The target is a DUF1844 domain-containing protein from a Flavobacteriales bacterium.

Target sequence: MNKSDQLFSELLYLLHHNAFNALDKISDSNQSESDLLHVRQLIDMVVMLKDKTAGNLSDELNQIQTMMLSELESKYKQKLKTSKNNESAE

Starting nanobody, numbered sequentially along the chain: QVQLVESGGGSVQAGGSLRLSCAASGYTASKYGNGWFRQAPGKEREGVAALIAKYGTAYYADSVKGRFTVSLDNAKNTVYLQMNSLKPEDTALYYCAARRGVAAVFLNPRAMDYWGQGTQVTVSA

This is the structural model for those sequences.
């Protein structure tokens, strides 16, 4: 793995780590619109990197990036469903 | 309460094979990212392999690709590292590690939450 790929891997890790931890801190009793927006912005950065690097990553990095995005989107969608259900029950 | 216990280390001549086991308790290995790391004397701990069982995917350091295989036995909650075509430079203390989520794929020791005590692998020329 060359230096550029290593740096890209570290950037992906930092974005994923921040988004994953932010999602973990969101609970059914502590949900806020600003917390969900912050997480969405972090996930959108991963989406942007995927778009900007399309065709320019190794197969391995593409698989990692795709798996990371799938995990974050799934967790975000689940937190969003819980938030909408709570508002609807009002 | 999470516990990881490695076994299967030993001495082997170059070209030989070993299979390491990591018996996991206190968590369901198929729901975590599980990885193998190693540390040779005087060197930094480095990632060897990671398995994200939920996605059926494994990731390897370039130095071991094609020679090492990581796998999981769900029934035994045990992660394995099959090491073939061993080289003297594979000599190290081998650790298994785990974390929630897919970041285990980065093979970064700082990303892992739980660690075993290690098992020694020695490969002689």
């Amino acid at each position: 793995m060359n230096k550029s790929d290593q740096l890209f891997s570290e950037l992906l890790y930092l974005l994923h780590h921040n988004a994953f931890n932010a999602l973990d801190k969101i609970s059914d009793s502590n949900q806020s619109e600003s917390d969900l927006l912050h997480v969405r912005q972090l996930i959108d950065m991963v989406v942007m990197l995927k778009d900007k690097t399309a065709g320019n990553l190794s197969d391995e990095l593409n698989q990692i990036q795709t798996m990371m995005l799938s995990e974050l989107e799934s967790k975000y969608k689940q937190k969003l469903k819980t938030s909408k259900n709570n508002e609807s029950a009002e | 309460q999470v516990q990881l216990v490695e076994s299967g280390g030993g001495s082997v001549q170059a070209g030989g094979s070993l299979r390491l086991s990591c018996a996991a308790s206190g968590y369901t290995a198929s729901k975590y990212g599980n990885g193998w790391f190693r540390q040779a004397p005087g060197k930094e701990r480095e990632g060897v392999a990671a398995l994200i069982a939920k996605y059926g995917t494994a990731y390897y350091a370039d130095s071991v690709k094609g020679r090492f295989t990581v796998s999981l036995d769900n029934a035994k909650n045990t992660v394995y590292l099959q090491m073939n075509s061993l080289k003297p430079e594979d000599t190290a203390l081998y650790y298994c590690a785990a974390r929630r989520g897919v970041a285990a794929v980065f093979l970064n020791p700082r990303a892992m939450d739980y660690w075993g005590q290690g098992t020694q692998v020695t490969v002689s020329a």

Every structure and effect here is computed rather than measured, with each outcome drawn from a comparison of modelled interfaces.

## Variant 1

The starting nanobody is the first reference. Its Y55, in CDR2, rests against target M67. What does Y55→F do?

Prediction: Binding is weaker, and the reference stays. Only a hydroxyl is removed, but the variant has no reliable pose, so contacts cannot explain the loss.

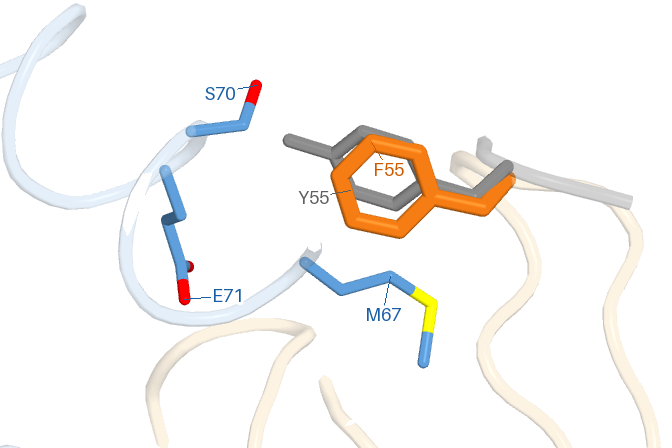
Y55→F beside target M67, S70 and E71, with the old side chain gray, the new one orange and target residues blue. Throughout, dashed lines are the polar contacts of just the one model drawn; a bond that most other predictions lack is treated as absent in the text.

## Variant 2

Binder N108, in CDR3, only grazes target Y13. What follows from N108→T?

Prediction: Binding is stronger, and this becomes the reference. T108 and binder R110 now both pack against Y13, although binder F106 loses target S9 and M68. Threonine's methyl group probably suits the aromatic ring better than an amide does.

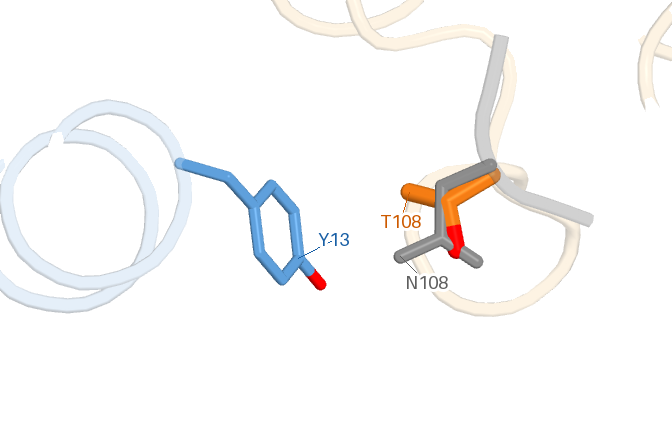
N108→T beside target Y13.

## Variant 3

Binder T57 in CDR2 lies against target M67, and R99 in CDR3 brushes target F20. Binder R110 forms a salt bridge with target E10, packs against target Y13 and makes a backbone hydrogen bond with it. How does T57→V/R99→W/R110→I fare?

Prediction: Binding is far weaker, with no dependable pose. Isoleucine cannot keep the salt bridge, but any of the three replacements could be responsible.

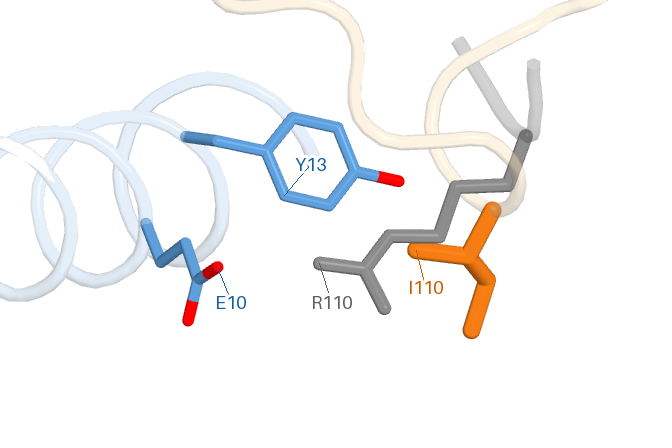
R110→I beside target E10 and Y13.

## Variant 4

Binder R99 has only that marginal contact with target F20. What happens with R99→Y alone?

Prediction: The result is a large loss, and no convincing complex forms. Since arginine contributes little direct contact, a bulky ring here may instead disturb the shape of CDR3.

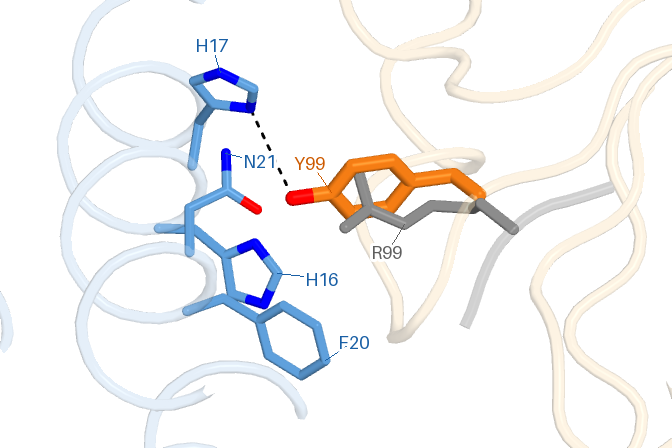
R99→Y near target H16, H17, F20 and N21.

## Variant 5

Binder T57 contacts target M67, while A103 in CDR3 just reaches target H16. What is the effect of T57→Y/A103→Y?

Prediction: The pair greatly weakens binding and leaves the pose uncertain. Two large rings may crowd the interface, though neither is tested alone.

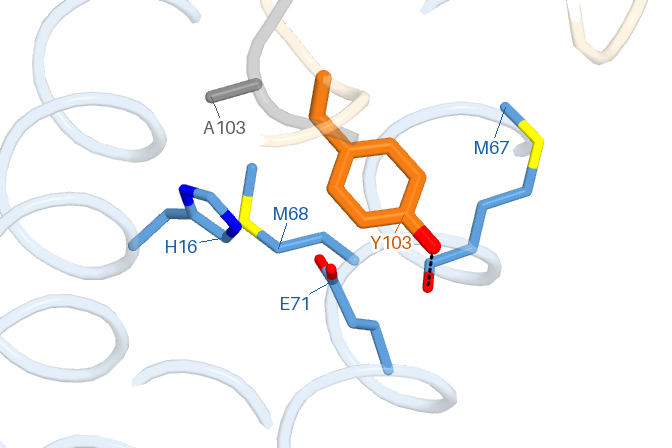
A103→Y near target H16, M67, M68 and E71.

## Variant 6

In CDR3, F106 nestles among target L12, Y13, H16 and I64, and A111 meets target Y13. Binder T57 still touches target M67. What does T57→L/F106→L/A111→M bring?

Prediction: Binding is much weaker, with no trustworthy pose. Leucine may fill the F106 site less well than a flat ring, but the other replacements could also matter.

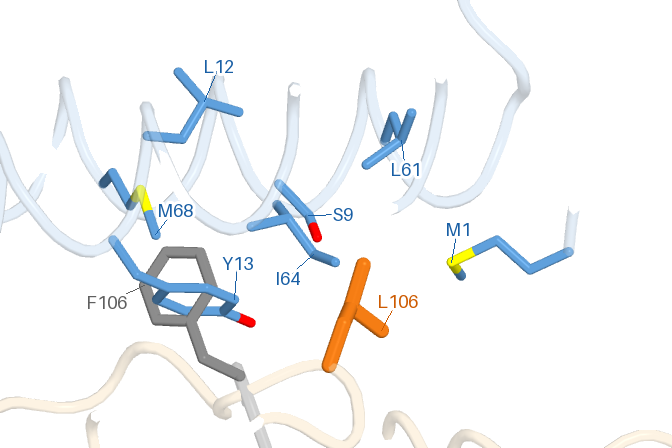
F106→L among target M1, S9, L12, Y13, L61, I64 and M68.

## Variant 7

Binder Y59, in CDR2, lies across target E60, I64 and M67, and V105 in CDR3 contacts target I64. How does Y59→F/V105→A compare with the reference?

Prediction: This is a gain, and both replacements are carried forward. F59 keeps the old contacts and adds target Q63, A105 still reaches I64, and binder Y55 picks up target S70. Trimming the two side chains may let the binder settle better against this helix, although their contributions cannot be separated.

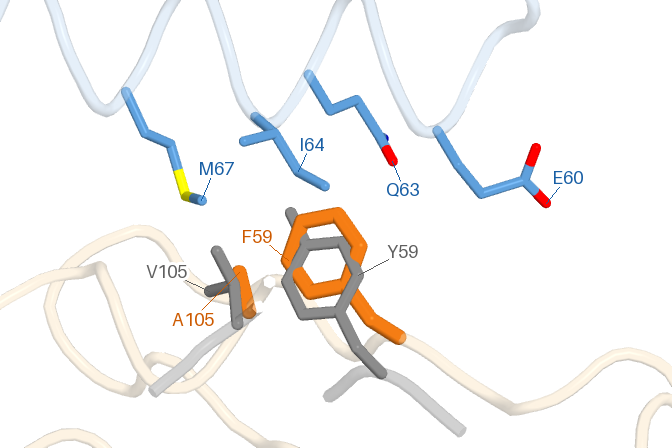
Y59→F/V105→A beside target E60, Q63, I64 and M67.

## Variant 8

Binder Y55 now packs against target M67 and S70 and hydrogen-bonds to S70. Binder T57 skims target Q63 and M67, and binder R99 skims target F20. What comes of Y55→F/T57→N/R99→G?

Prediction: Binding strengthens, giving a new reference. F55 keeps both packing contacts, N57 hydrogen-bonds to Q63 and packs against M67, and G99 makes no lasting contact. Binder R100 gains a hydrogen bond to target N21. The new polar pairings may help, but no single replacement can take credit. Y55→F, a loss alone in variant 1, is at least tolerated in this setting.

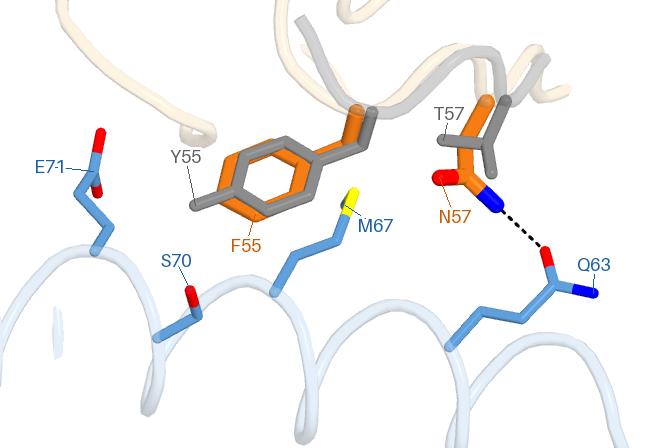
Y55→F/T57→N beside target Q63, M67, S70 and E71.

## Variant 9

Binder F106 is surrounded by target L12, Y13, H16, I64 and M68. How does binding respond to F106→K?

Prediction: It weakens sharply. K106 forms a salt bridge with target E10 and has packing and a backbone hydrogen bond with Y13, but leaves the other four residues. Binder A105 loses I64, binder T108 loses Y13, and the bond from binder R100 to target N21 disappears. A salt bridge apparently cannot make up for vacating a largely hydrophobic site.

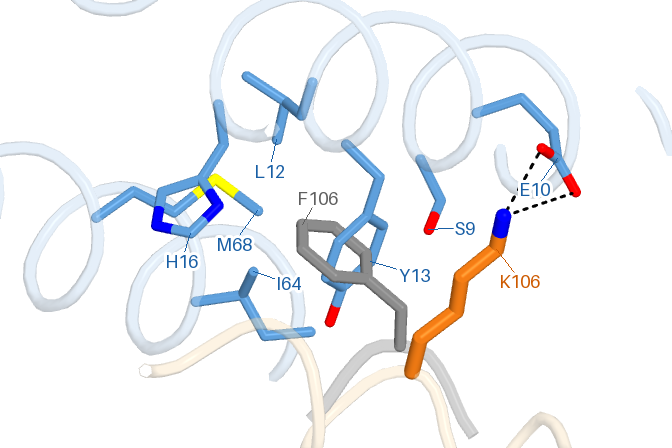
F106→K among target S9, E10, L12, Y13, H16, I64 and M68.

## Variant 10

In CDR3, G101 lightly touches target F20 and E71, A111 lightly touches target Y13, and F106 occupies the site just described. What does G101→K/F106→W/A111→M do?

Prediction: A large loss follows, and the pose cannot be trusted. All three side chains grow, so crowding is plausible, but its source is unresolved.

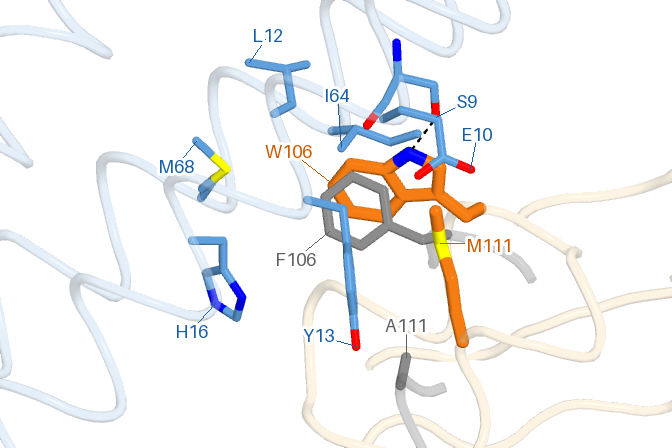
F106→W/A111→M near target S9, E10, L12, Y13, H16, I64 and M68.

## Variant 11

Binder F55 covers target M67 and S70. What is expected from F55→L?

Prediction: Binding is far weaker. L55 keeps M67 but loses S70. Farther away, binder R100 loses its hydrogen bond to target N21, and binder R110 its backbone bond to target Y13. An aromatic ring seems to span this helix surface better than a shorter, branched side chain.

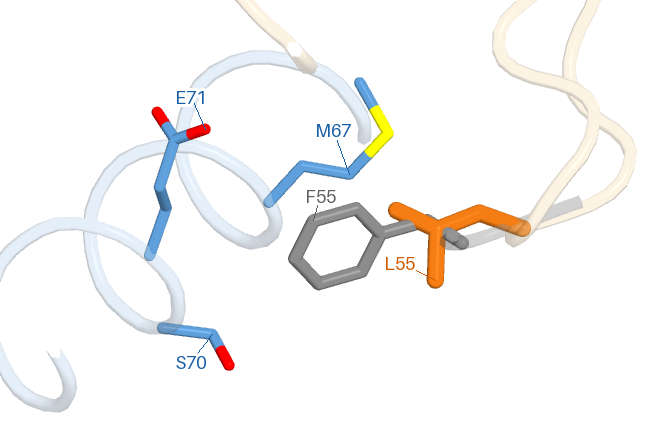
F55→L beside target M67, S70 and E71.

## Variant 12

Binder G99 has no consistent contact with the target. What is the outcome of G99→A?

Prediction: The replacement strengthens binding and joins the reference. A99 makes no lasting contact either, and binder R100 loses its bond to target N21, so contacts do not explain the gain. Alanine may steady CDR3 without the bulk of the rings tried here earlier.

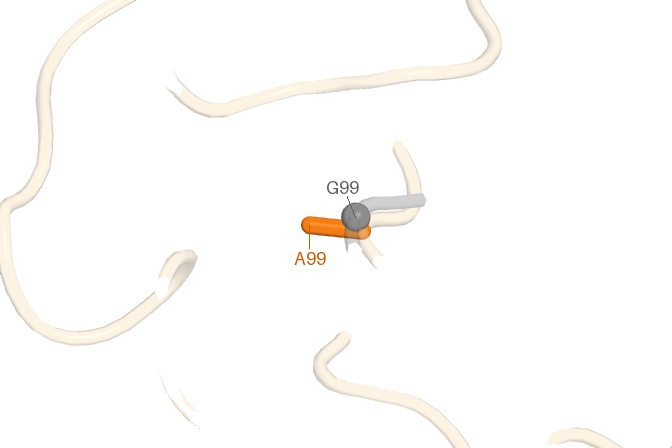
G99→A, with no target residue close enough to be drawn.

## Variant 13

Binder V102, in CDR3, packs among target H16, M67, M68 and E71, with a backbone hydrogen bond to E71. Binder F55 rests on target M67 and S70. How does F55→Y/V102→T fare?

Prediction: Binding is weaker. Y55 trades S70 for E71. T102 keeps the backbone bond and adds hydrogen bonds to H16 and E71, but stops packing against H16 and M68. The lost nonpolar contact may outweigh the new bonds, though Y55 could contribute.

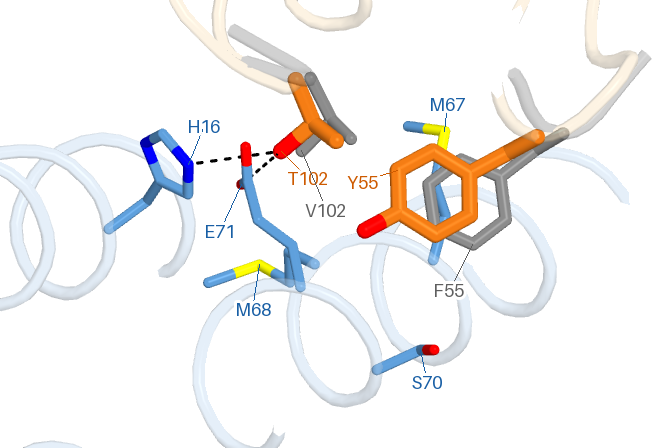
F55→Y/V102→T beside target H16, M67, M68, S70 and E71.

## Variant 14

Binder G101 grazes target F20 and E71, and binder F106 packs against target L12, Y13, H16 and I64. What results from G101→V/F106→Y?

Prediction: The pair weakens binding substantially. Y106 keeps all four contacts and hydrogen-bonds to H16, while V101 merely brushes E71. Binder R100 regains its bond to target N21 but loses its salt bridge with target D24. Valine may distort the loop next to R100, or the added hydroxyl may be costly to bury.

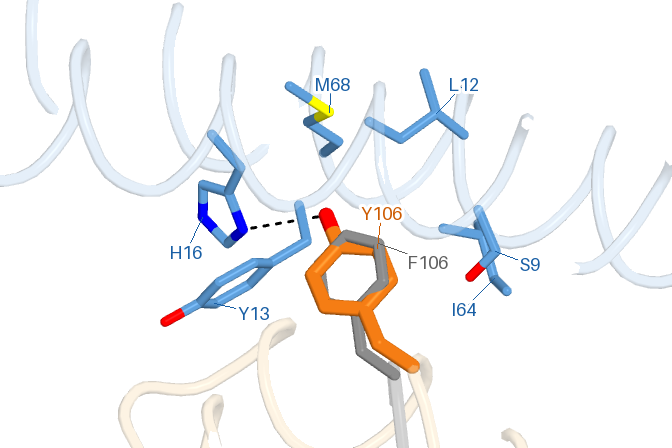
F106→Y among target S9, L12, Y13, H16, I64 and M68.

## Variant 15

Binder N57 hydrogen-bonds to target Q63 and touches target M67. Binder F59 contacts both of these and target I64, which binder A105 also meets. What happens when N57→T/F59→Y/A105→V restores the three starting residues?

Prediction: The outcome is a loss. T57 packs against Q63 and M67 without the hydrogen bond, Y59 bonds to Q63 and adds target E60, and V105 adds M67. Binder D62 also no longer sits near the like charge of E60. These mostly favorable-looking changes do not explain the result, but it agrees with the gains in variants 7 and 8.

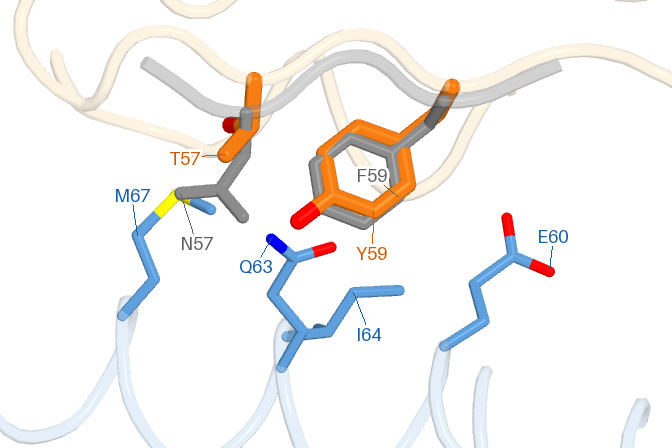
N57→T/F59→Y beside target E60, Q63, I64 and M67.

## Variant 16

Binder V102 sits among target H16, M67, M68 and E71, its backbone bonded to E71. What does V102→S do alone?

Prediction: Binding weakens. S102 keeps the backbone bond and hydrogen-bonds to H16 and E71, but packs only against M67. Binder F55 shifts from target S70 to E71, and binder N57 loses its bond to target Q63. Together with variant 13, this suggests that nonpolar filling matters more here than extra hydrogen bonds.

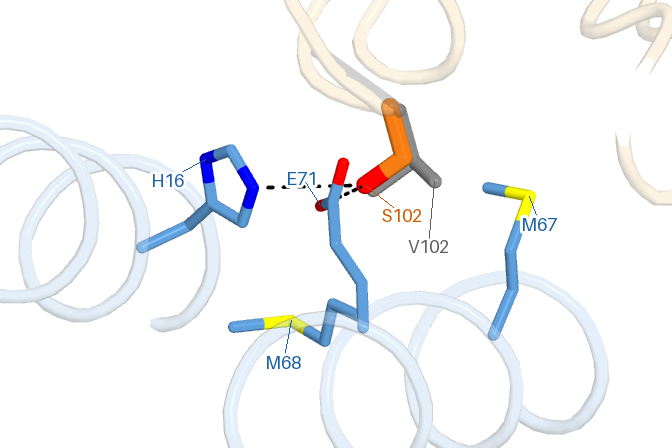
V102→S beside target H16, M67, M68 and E71.

## Variant 17

Binder N57 bonds to target Q63 and contacts target M67, while binder G101 just reaches target F20 and E71. How does N57→M/G101→W compare?

Prediction: Binding is much weaker. M57 packs against Q63 and M67 but loses the hydrogen bond. W101 contacts M67, M68 and E71 and hydrogen-bonds to E71, while binder R100 loses its salt bridge with target D24. The ring may gain its contacts by rearranging CDR3, though either replacement could cause the loss.

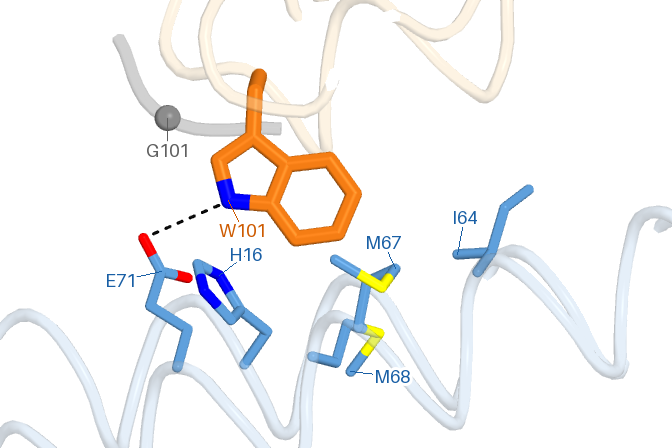
G101→W near target H16, I64, M67, M68 and E71, with the old binder laid onto the new pose.

## Variant 18

Binder R100 lies against target F20 and forms a salt bridge with target D24. Its neighbor G101 skims target F20 and E71. What follows from R100→W/G101→D?

Prediction: There is a large loss. W100 makes no stable contact, while D101 hydrogen-bonds to target H16 and packs against F20. Binder K54 gains a salt bridge with E71 and binder F55 packs against it, but binder V102 stops packing against H16. Losing the arginine's interactions, the glycine's flexibility or both probably outweighs these additions.

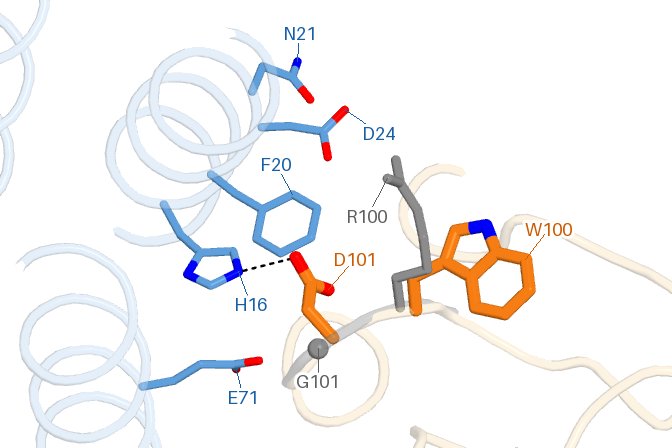
R100→W/G101→D near target H16, F20, N21, D24 and E71.

## Variant 19

Binder F59 lies across target Q63, I64 and M67. What is the effect of F59→W?

Prediction: Binding becomes far weaker. W59 keeps I64 and M67 but loses Q63, and binder D62 no longer lies near target E60. The double ring may be too large to sit well here, although the contacts alone hardly account for so large a loss.

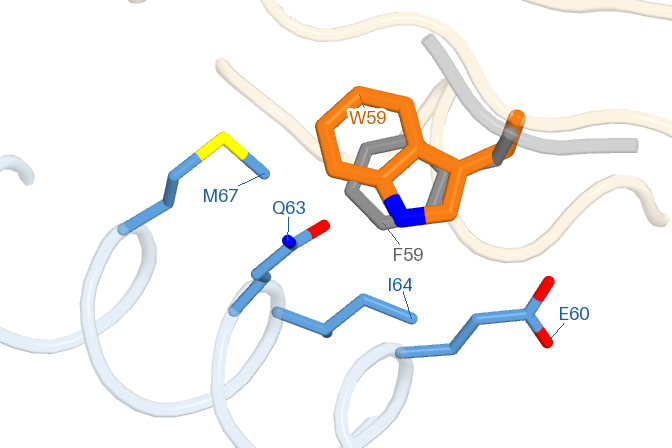
F59→W beside target E60, Q63, I64 and M67.

## The resulting design

The best design is variant 12, which carries Y55→F/T57→N/Y59→F/R99→A/V105→A/N108→T. Its predicted binding is far stronger than that of the starting nanobody, and its interface is modelled with confidence.

Final sequence: QVQLVESGGGSVQAGGSLRLSCAASGYTASKYGNGWFRQAPGKEREGVAALIAKFGNAFYADSVKGRFTVSLDNAKNTVYLQMNSLKPEDTALYYCAAARGVAAAFLTPRAMDYWGQGTQVTVSA

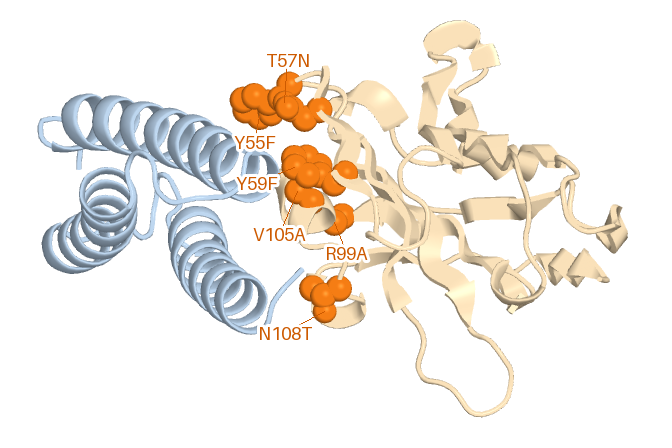
The final complex, with the target pale blue, the binder pale orange and side chains that differ from the start as orange spheres.

## What this target wants

The predictions favor compact nonpolar packing on two helical stretches of the target. Around target Q63, I64, M67 and S70, the preferred binder has phenylalanine at 55 and 59, asparagine at 57 to hydrogen-bond with Q63, and alanine at 105, all introduced in combinations. Binder I52 adds packing against M67.

Binder V102 and F106 bridge this stretch and the one bearing target H16, and the predictions favor keeping valine and an unmodified phenyl ring there. Threonine is favored at binder 108, joining R110 and A111 against target Y13. Around this core, the best design retains salt bridges from binder R100 to target D24, binder R110 to target E10, and binder framework K65 to target E60, though none is tested alone.

Small residues are favored within CDR3, with alanine at 99 and glycine at 101. Every variant that replaces G101 shows a large predicted loss, although each carries other changes too. The predictions argue against bulky rings at binder 99, leucine at 55, tryptophan at 59, and trading the packing at 102 or 106 for hydrogen bonds or charge.